# Side-chain swaps in a minibinder for a Kribbella lipoprotein

The target is a COG4315 family predicted lipoprotein from Kribbella.

Target sequence: MPPTEAPGTTPPGDDGTERAVVVKGGTTKLGPTAVDAEGFTLYLSTLDGTDPPVSVCNTKTCLSAWKPVYVRDGAPVAGAGVEQSKLGTVVRRDKDVQATLGGWPLYRFAKDQKPGDVLGEGLKGTWHAISPEGKKAVASTP

Starting binder sequence: SEEEELRDKRLNLDLIADAMLEAIREGSARRFFYHYDIMRRYGEAEGLREEAERRLRALMAAFRRA

Here is the predicted structure of the unmutated complex.
Amino acid sequence: MPPTEAPGTTPPGDDGTERAVVVKGGTTKLGPTAVDAEGFTLYLSTLDGTDPPVSVCNTKTCLSAWKPVYVRDGAPVAGAGVEQSKLGTVVRRDKDVQATLGGWPLYRFAKDQKPGDVLGEGLKGTWHAISPEGKKAVASTP
Amino acid sequence: SEEEELRDKRLNLDLIADAMLEAIREGSARRFFYHYDIMRRYGEAEGLREEAERRLRALMAAFRRA
Repeated sequence: MPPTEAPGTTPPGDDGTERAVVVKGGTTKLGPTAVDAEGFTLYLSTLDGTDPPVSVCNTKTCLSAWKPVYVRDGAPVAGAGVEQSKLGTVVRRDKDVQATLGGWPLYRFAKDQKPGDVLGEGLKGTWHAISPEGKKAVASTP
Repeated sequence: SEEEELRDKRLNLDLIADAMLEAIREGSARRFFYHYDIMRRYGEAEGLREEAERRLRALMAAFRRA
């Protein structure tokens, strides 16, 4: 029985370019952590700005490691554990739109391989997993 | 290329400066100094400390005049 060629009626990837961006609460070894729809850790850079949001990860080197969470249509959508009012957007220098949480531009780390990975945490002293409240994920107290 | 990387880093200083100019126009000292610190740290992290400091001096002068 041969399968039908397009059971979803849309090409893979192309349909995904307009998927809603979801930001929800999750848990990693760092504690409560914001994750995307697939459960991957989201990050901030302390070199970015929050009010107004400003993304400075625009070099080829930075973008090779840090993948902006792009918003292709509409607004990012809050999942469980995230307040919709804390989500927003920033227009990047190249005019693409990036999701923000608590004003922080959001990224994935290219080397995280599975949900729960936090391999980007602490890199360069500026990259940190972001909490569902839109702050650096707090793994410890002083 | 290294030239493209350096150009993009300088453009990032301009992005931060735009946020600081907006803070001046809106009368927000808090946002001005928040991004002041970002520009200083960005310049240090990316090897543009002197360029960042030059911009910060000009922006501080503009802030004081506002």

Nothing here is measured: the structures are modelled, and every effect on binding is a computed judgement of the modelled interface.

1. What does Asp8Leu do in the binder's first helix, where Asp8 rests against the target's Thr59 and forms a salt bridge with its Arg93? The swap is expected to reduce affinity, so the starting binder remains the working design. Leu8 lies against the target's Asn58 and Thr59 but loses Arg93, probably because a hydrocarbon side chain offers arginine no polar partner.

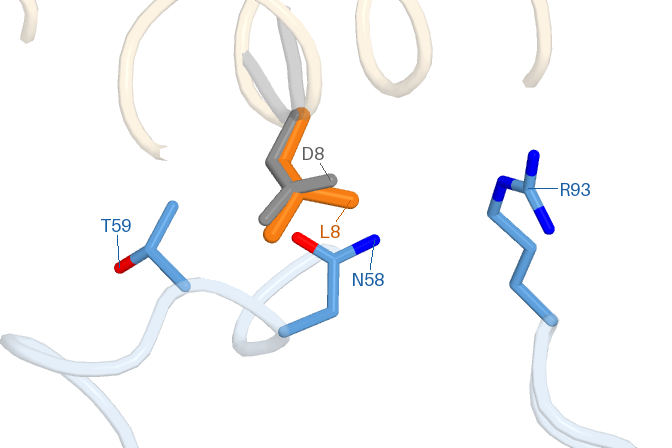
Asp8Leu near the target's Asn58, Thr59 and Arg93, with the old side chain gray, the new one orange and target residues blue. Each close-up shows one of several predicted models, with close polar atoms joined by dashes; only those that persist from model to model count as bonds in the text.

2. What about Glu22Ala, farther along that helix, where the glutamate has no steady contact with the target? Predicted affinity stays about the same, and the swap is set aside. Alanine makes no steady contact either, which suggests that this position contributes little.

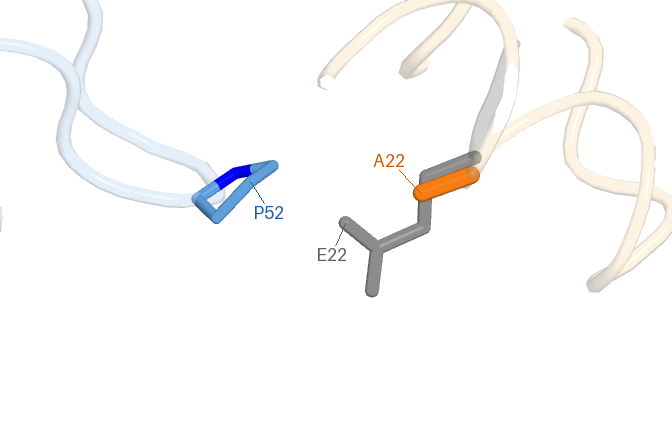
Glu22Ala near the target's Pro52.

3. How does Asn12Asp/Ala45Gln fare? Binder Asn12 hydrogen-bonds to the target's Asn58, Arg93 and Val56 backbone, while Ala45, in the second helix, only grazes target Leu47. The pair is expected to enhance affinity and enters the working design. Asp12 keeps the bond to Asn58 and forms a salt bridge with Arg93, and Gln45 settles against Leu47 and bonds to the backbone of target Lys124. Either the charge pairing or the longer reach could help, and this step cannot separate them.

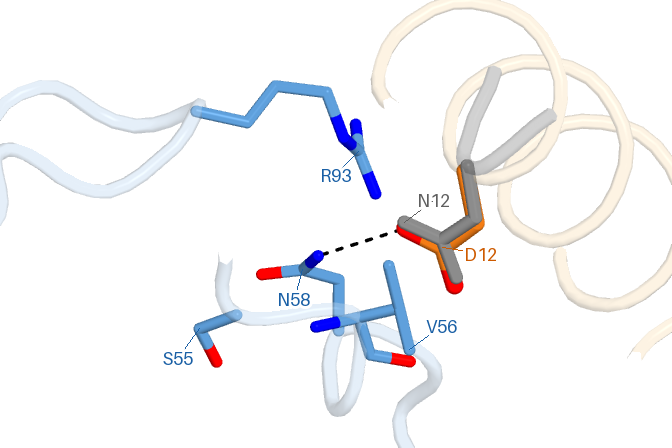
Asn12Asp with the target's Ser55, Val56, Asn58 and Arg93.

4. What follows from Glu5Pro/Arg30Leu? Binder Glu5 hydrogen-bonds to the target's Thr59 and Thr61 and to the backbone of Lys60 and Thr61, and Arg30 forms a salt bridge with target Asp51. A large drop in affinity is expected, and the pair is discarded. Neither new residue holds a steady contact. Losing polar links at separate sites is a likely cause, and proline may also disturb the helix, though each swap's share is unknown.

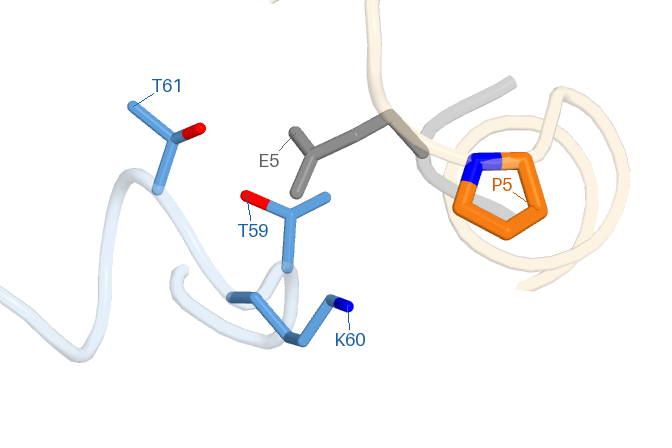
Glu5Pro with the target's Thr59, Lys60 and Thr61.

5. What happens with Tyr34Asp, given that this second-helix tyrosine lies against the target's Gly49 and hydrogen-bonds to its Thr50? The swap is expected to enhance affinity, and it joins the working design. Yet Asp34 has no steady contact with the target, so the contacts do not explain the gain.

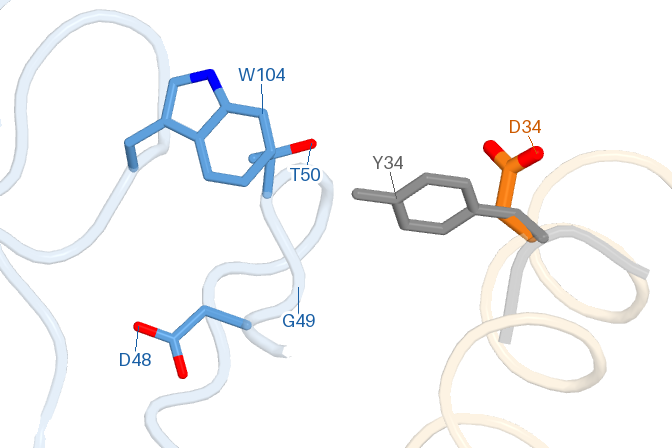
Tyr34Asp near the target's Asp48, Gly49, Thr50 and Trp104.

6. Where does Glu4Asp/Tyr42Asp lead, when binder Glu4 has a salt bridge to the target's Lys60 and Tyr42 leans on its Val56? The pair is expected to reduce affinity sharply and is dropped. The binder can no longer be placed on the target with confidence, so there are no new contacts to read. A charge beside greasy Val56 is a plausible cause, but shortening residue 4 may also matter.

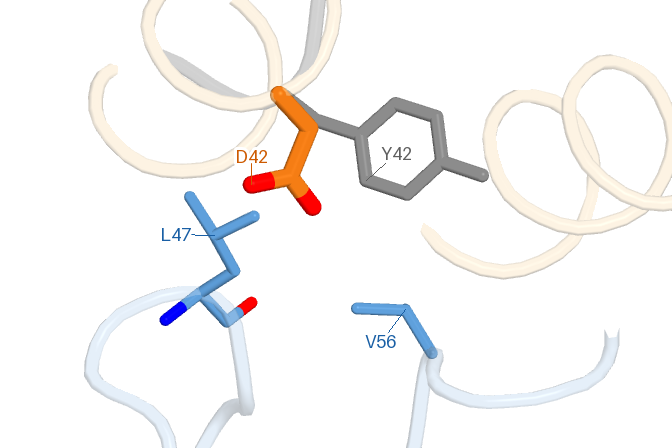
Tyr42Asp with the target's Leu47 and Val56, the variant laid onto the earlier design's pose.

7. Ile38, in the binder's second helix, just brushes the target's Leu47, Asp48 and Gly49, so what does Ile38Phe bring? Expected affinity falls steeply, and isoleucine stays. Phe38 does press against Asp48 and Gly49, but binder Arg41 loses its contact with Leu47 as other neighbors shift. The ring may be too bulky to sit here without unsettling the surrounding fit.

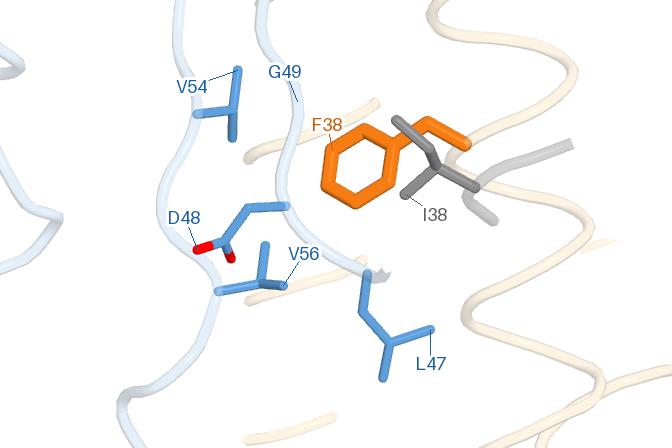
Ile38Phe with the target's Leu47, Asp48, Gly49, Val54 and Val56.

8. What is the effect of Glu5Leu, at the binder residue that hydrogen-bonds along the target's Thr59, Lys60 and Thr61? It is expected to reduce affinity greatly and is not kept. Leu5 touches only Thr59, and the neighboring salt bridge from binder Glu4 to Lys60 disappears. The target's hydroxyls and backbone, at the start of a short helix, seem to need a hydrogen-bond acceptor, which neither this leucine nor the earlier proline side chain supplies.

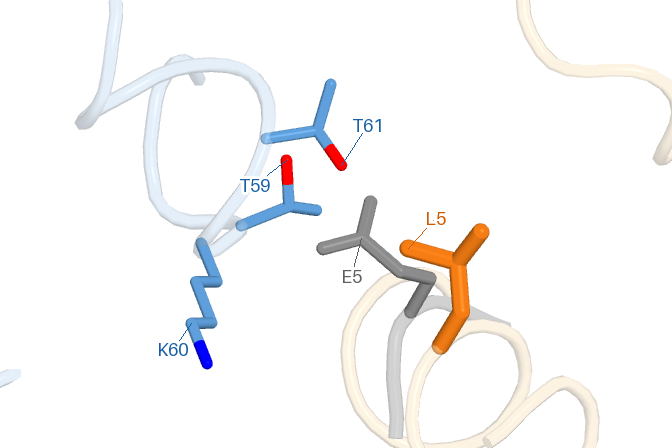
Glu5Leu with the target's Thr59, Lys60 and Thr61.

9. How does the interface respond to Arg41Trp, where the binder's arginine hydrogen-bonds to the backbone of target Thr46 and lies along Leu47? Much weaker binding is predicted, so Arg41 remains. Trp41 covers the target's Leu47 and Thr126, but the bond to Thr46 goes, as does the one from binder Gln45 to target Lys124. A rigid ring apparently cannot stand in for a flexible donor that reaches the backbone.

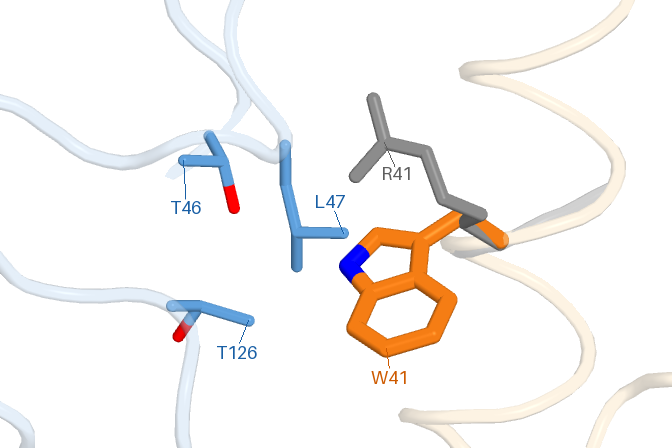
Arg41Trp with the target's Thr46, Leu47 and Thr126.

10. What does Asp8Gln change? In the working design, Asp8 touches target Thr59 and holds Arg93 through both a salt bridge and its own backbone. Expected affinity is essentially unchanged, and Asp8 stays. Gln8 keeps the Thr59 contact and the backbone bond, and trades the salt bridge for a hydrogen bond to Arg93. Set beside the leucine of step 1, this suggests that polarity matters more here than charge.

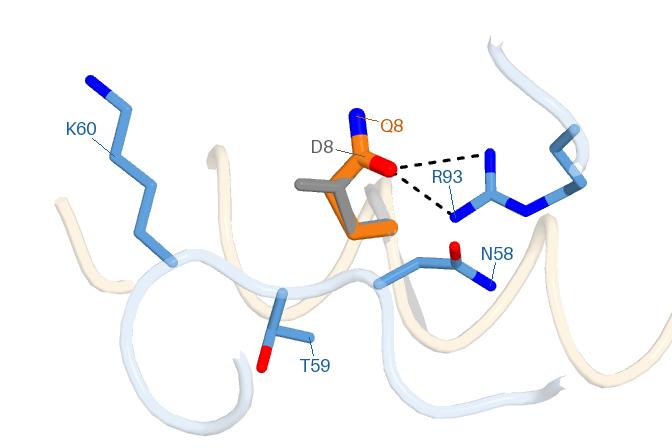
Asp8Gln with the target's Asn58, Thr59, Lys60 and Arg93.

11. What comes of Leu11Thr/Arg31His, when binder Leu11 rests on the target's Arg93 and Arg31 forms a salt bridge with its Asp51? Together they are expected to reduce affinity by a wide margin, and neither is kept. Thr11 still touches Arg93 and His31 hydrogen-bonds to Asp51, but the salt bridge to Asp51 is gone, along with that between binder Asp12 and Arg93. Weaker charge pairing may explain the loss, which cannot be assigned to either swap alone.

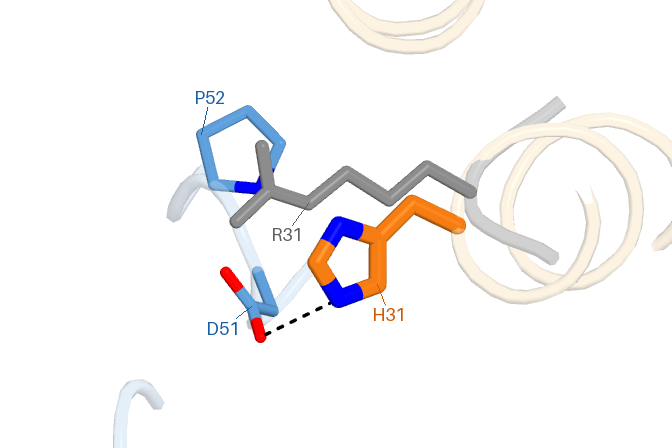
Arg31His with the target's Asp51 and Pro52.

12. Binder His35 sits loosely beside the target's Gly49, Asp51, Pro52 and Val54, so what does His35Lys do? No real change in affinity is expected, and the working design keeps histidine. Lys35 hydrogen-bonds to the backbone of target Thr50 and Asp51. Such bonds may do little more than replace those the same groups make with water.

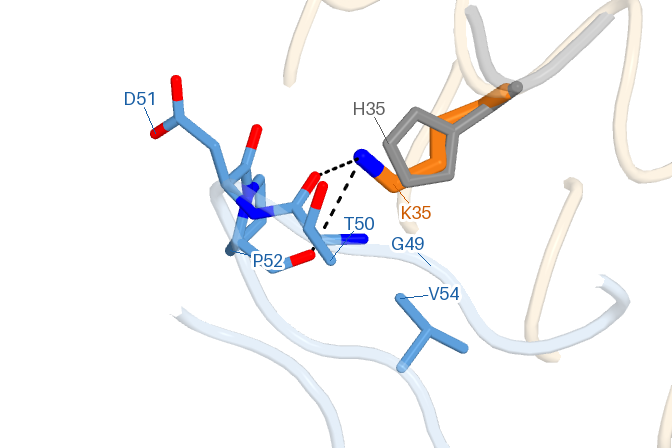
His35Lys with the target's Gly49, Thr50, Asp51, Pro52 and Val54.

13. And Tyr42Gly, at the binder ring that leans on the target's Val56? This swap is expected to reduce affinity severely, so tyrosine stays. Gly42 scarcely reaches target Leu47, and binder Gln45 loses its bond to the target's Lys124 backbone. The likely cost is the lost cover over Val56, perhaps compounded by glycine loosening the helix.

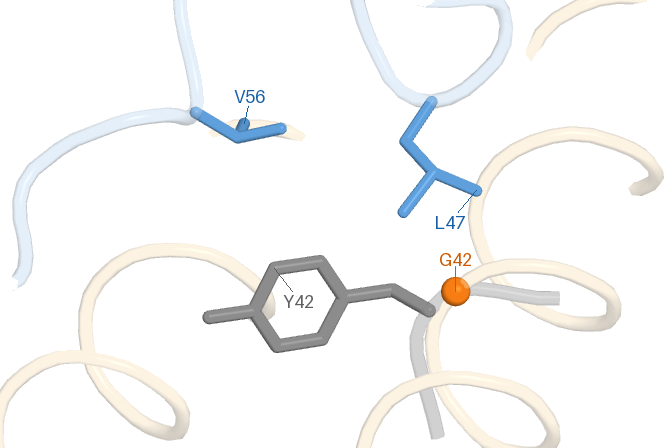
Tyr42Gly with the target's Leu47 and Val56.

14. What does Asp12Ile do, where the binder's aspartate touches target Val56, hydrogen-bonds to Asn58 and pairs with Arg93? Predicted affinity drops a long way, and the swap is rejected. Ile12 still fits against Val56 and Asn58 but makes no polar bonds. It probably crowds polar target groups while giving them nothing to bond with.

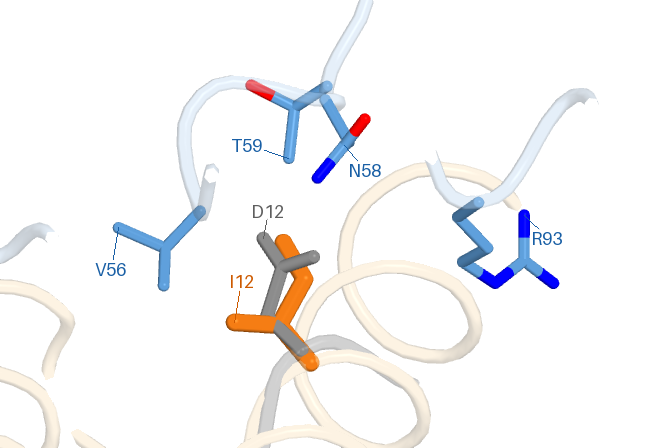
Asp12Ile with the target's Val56, Asn58, Thr59 and Arg93.

15. How does Asp12Ser compare, replacing the same binder link to the target's Val56, Asn58 and Arg93? Affinity is expected to hold about level, and Asp12 is retained. Ser12 has no salt bridge, but it hydrogen-bonds to Asn58 and the Val56 backbone. Asparagine, aspartate and serine all bond to Asn58, whereas isoleucine cannot, so a small polar side chain seems to be the requirement, with charge optional.

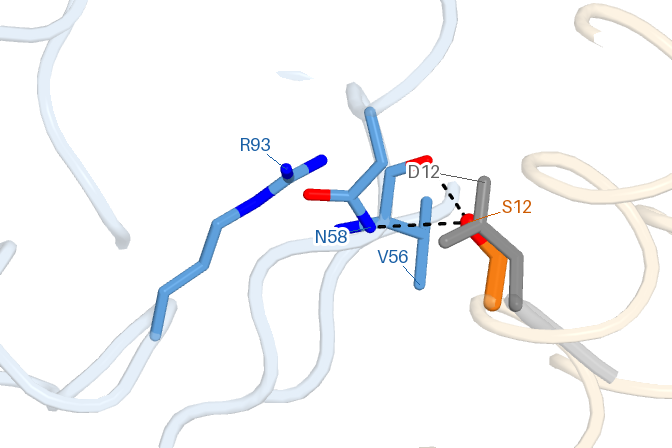
Asp12Ser with the target's Val56, Asn58 and Arg93.

16. What about His35Phe, at the binder histidine that only skims the target's Gly49, Asp51, Pro52 and Val54? The swap is expected to enhance affinity and becomes part of the working design. Phe35 fits against all of these residues, and binder Arg31 gains contact with Pro52 and a bond to the Asp51 backbone. The proline, valine and exposed glycine plausibly suit a nonpolar ring better than histidine or lysine.

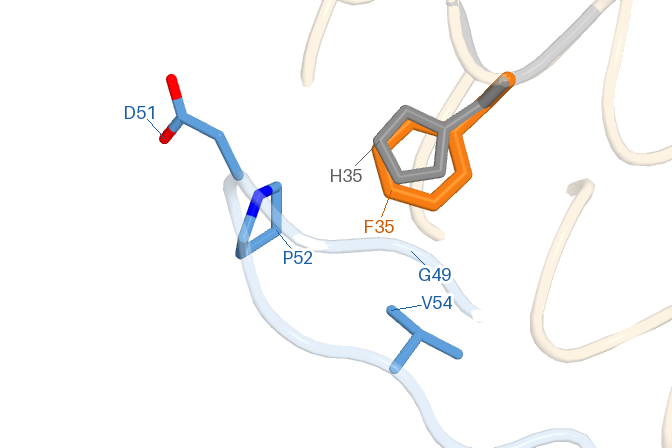
His35Phe with the target's Gly49, Asp51, Pro52 and Val54.

17. What results from Tyr42Ile/Gln45Pro, given that binder Tyr42 covers target Val56 while Gln45 touches Leu47 and bonds to the Lys124 backbone? A reduction in affinity is expected, and the working design stands. Ile42 contacts Leu47 instead of Val56, and Pro45 has no steady contact. Uncovering Val56, losing the glutamine's contacts or putting proline in a helix could each contribute.

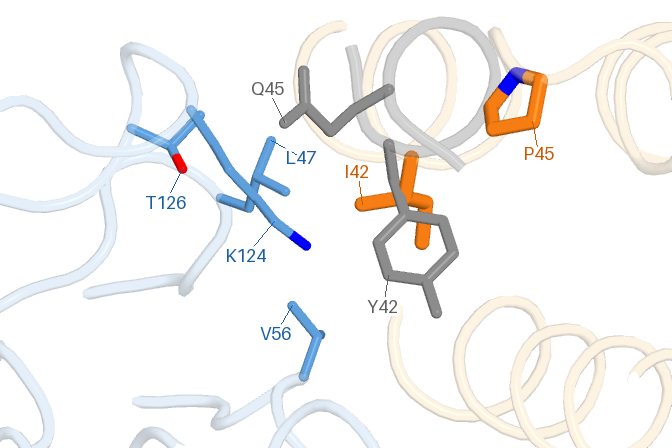
Tyr42Ile/Gln45Pro with the target's Leu47, Val56, Lys124 and Thr126.

18. What does Asp8Glu do to the binder's hold on target Thr59 and Arg93? The expected affinity barely moves, so aspartate stays. Glu8 reproduces the contact with Thr59 and both the backbone bond and the salt bridge to Arg93. The flexibility of these long side chains probably absorbs the extra length.

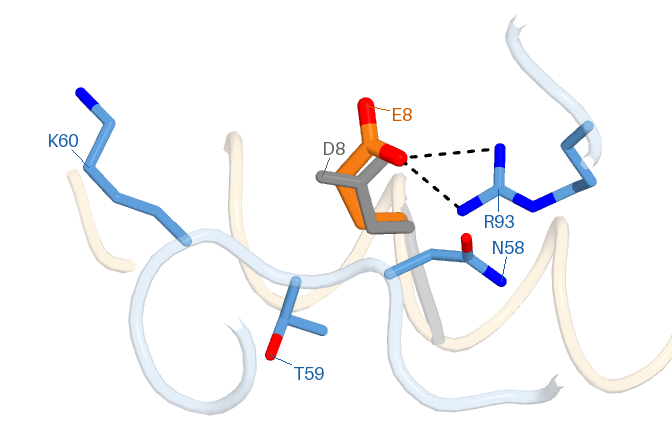
Asp8Glu with the target's Asn58, Thr59, Lys60 and Arg93.

19. How does Asp18Asn/Gln45Met turn out, when binder Asp18 has no steady target contact and Gln45 engages the target's Leu47 and Lys124 backbone? The pair is expected to leave affinity much as it is, and is not carried forward. Asn18 stays off the target, while Met45 lies against Leu47 and Lys124, and binder Glu46 gains a salt bridge to Lys124. These contacts may compensate for the glutamine's lost hydrogen bond.

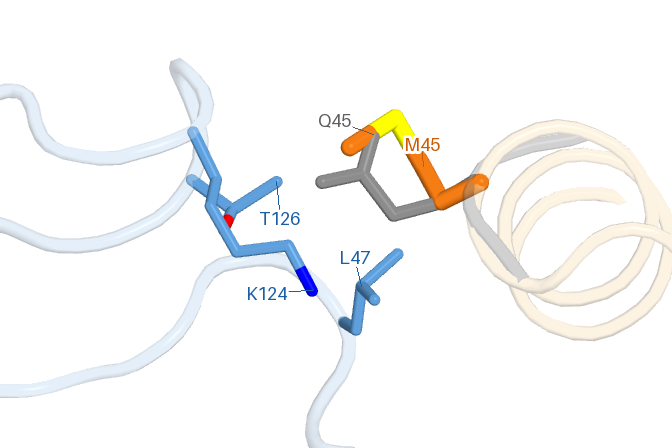
Gln45Met with the target's Leu47, Lys124 and Thr126.

The best design overall is the one from step 16, carrying Asn12Asp/Tyr34Asp/His35Phe/Ala45Gln. It is predicted to bind far better than the starting binder, and its interface is modelled with confidence.

Final binder sequence: SEEEELRDKRLDLDLIADAMLEAIREGSARRFFDFYDIMRRYGEQEGLREEAERRLRALMAAFRRA

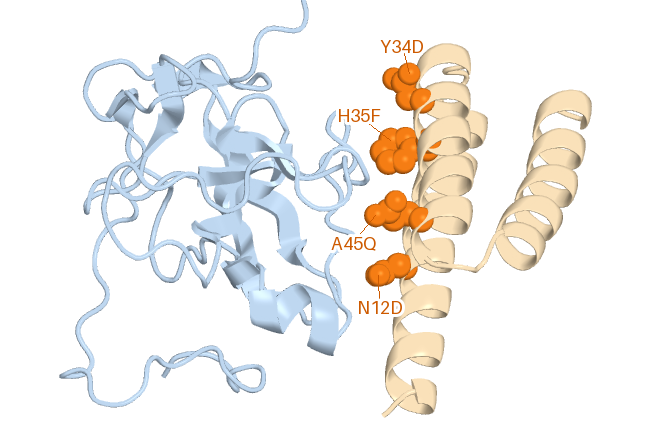
The whole final complex, with the target pale blue, the binder pale orange and the side chains that differ from the start as orange spheres.

On the binder's first helix, the predictions favor polar partners for the target's Asn58, Thr59, Thr61 and Arg93. That means glutamate at position 5, aspartate, glutamate or glutamine at 8, and a small hydrogen-bonding residue such as aspartate or serine at 12. Binder Leu11 and Leu15 rest on Arg93, and Ile16 on target Val56.

On the second helix, they favor phenylalanine at 35 against the target's Pro52 and Val54, tyrosine at 42 over Val56, and arginine at 41 reaching the Thr46 backbone. Arginines at 30 and 31 pair with target Asp51, although each was changed only alongside another swap. Position 45 appears to accept a long side chain, glutamine or methionine, against target Leu47. Aspartate is preferred to tyrosine at 34, for reasons the contacts do not reveal.

The predictions argue against nonpolar residues at binder positions 5, 8 and 12, bulky rings at 38 and 41, and stripping away the ring at 42.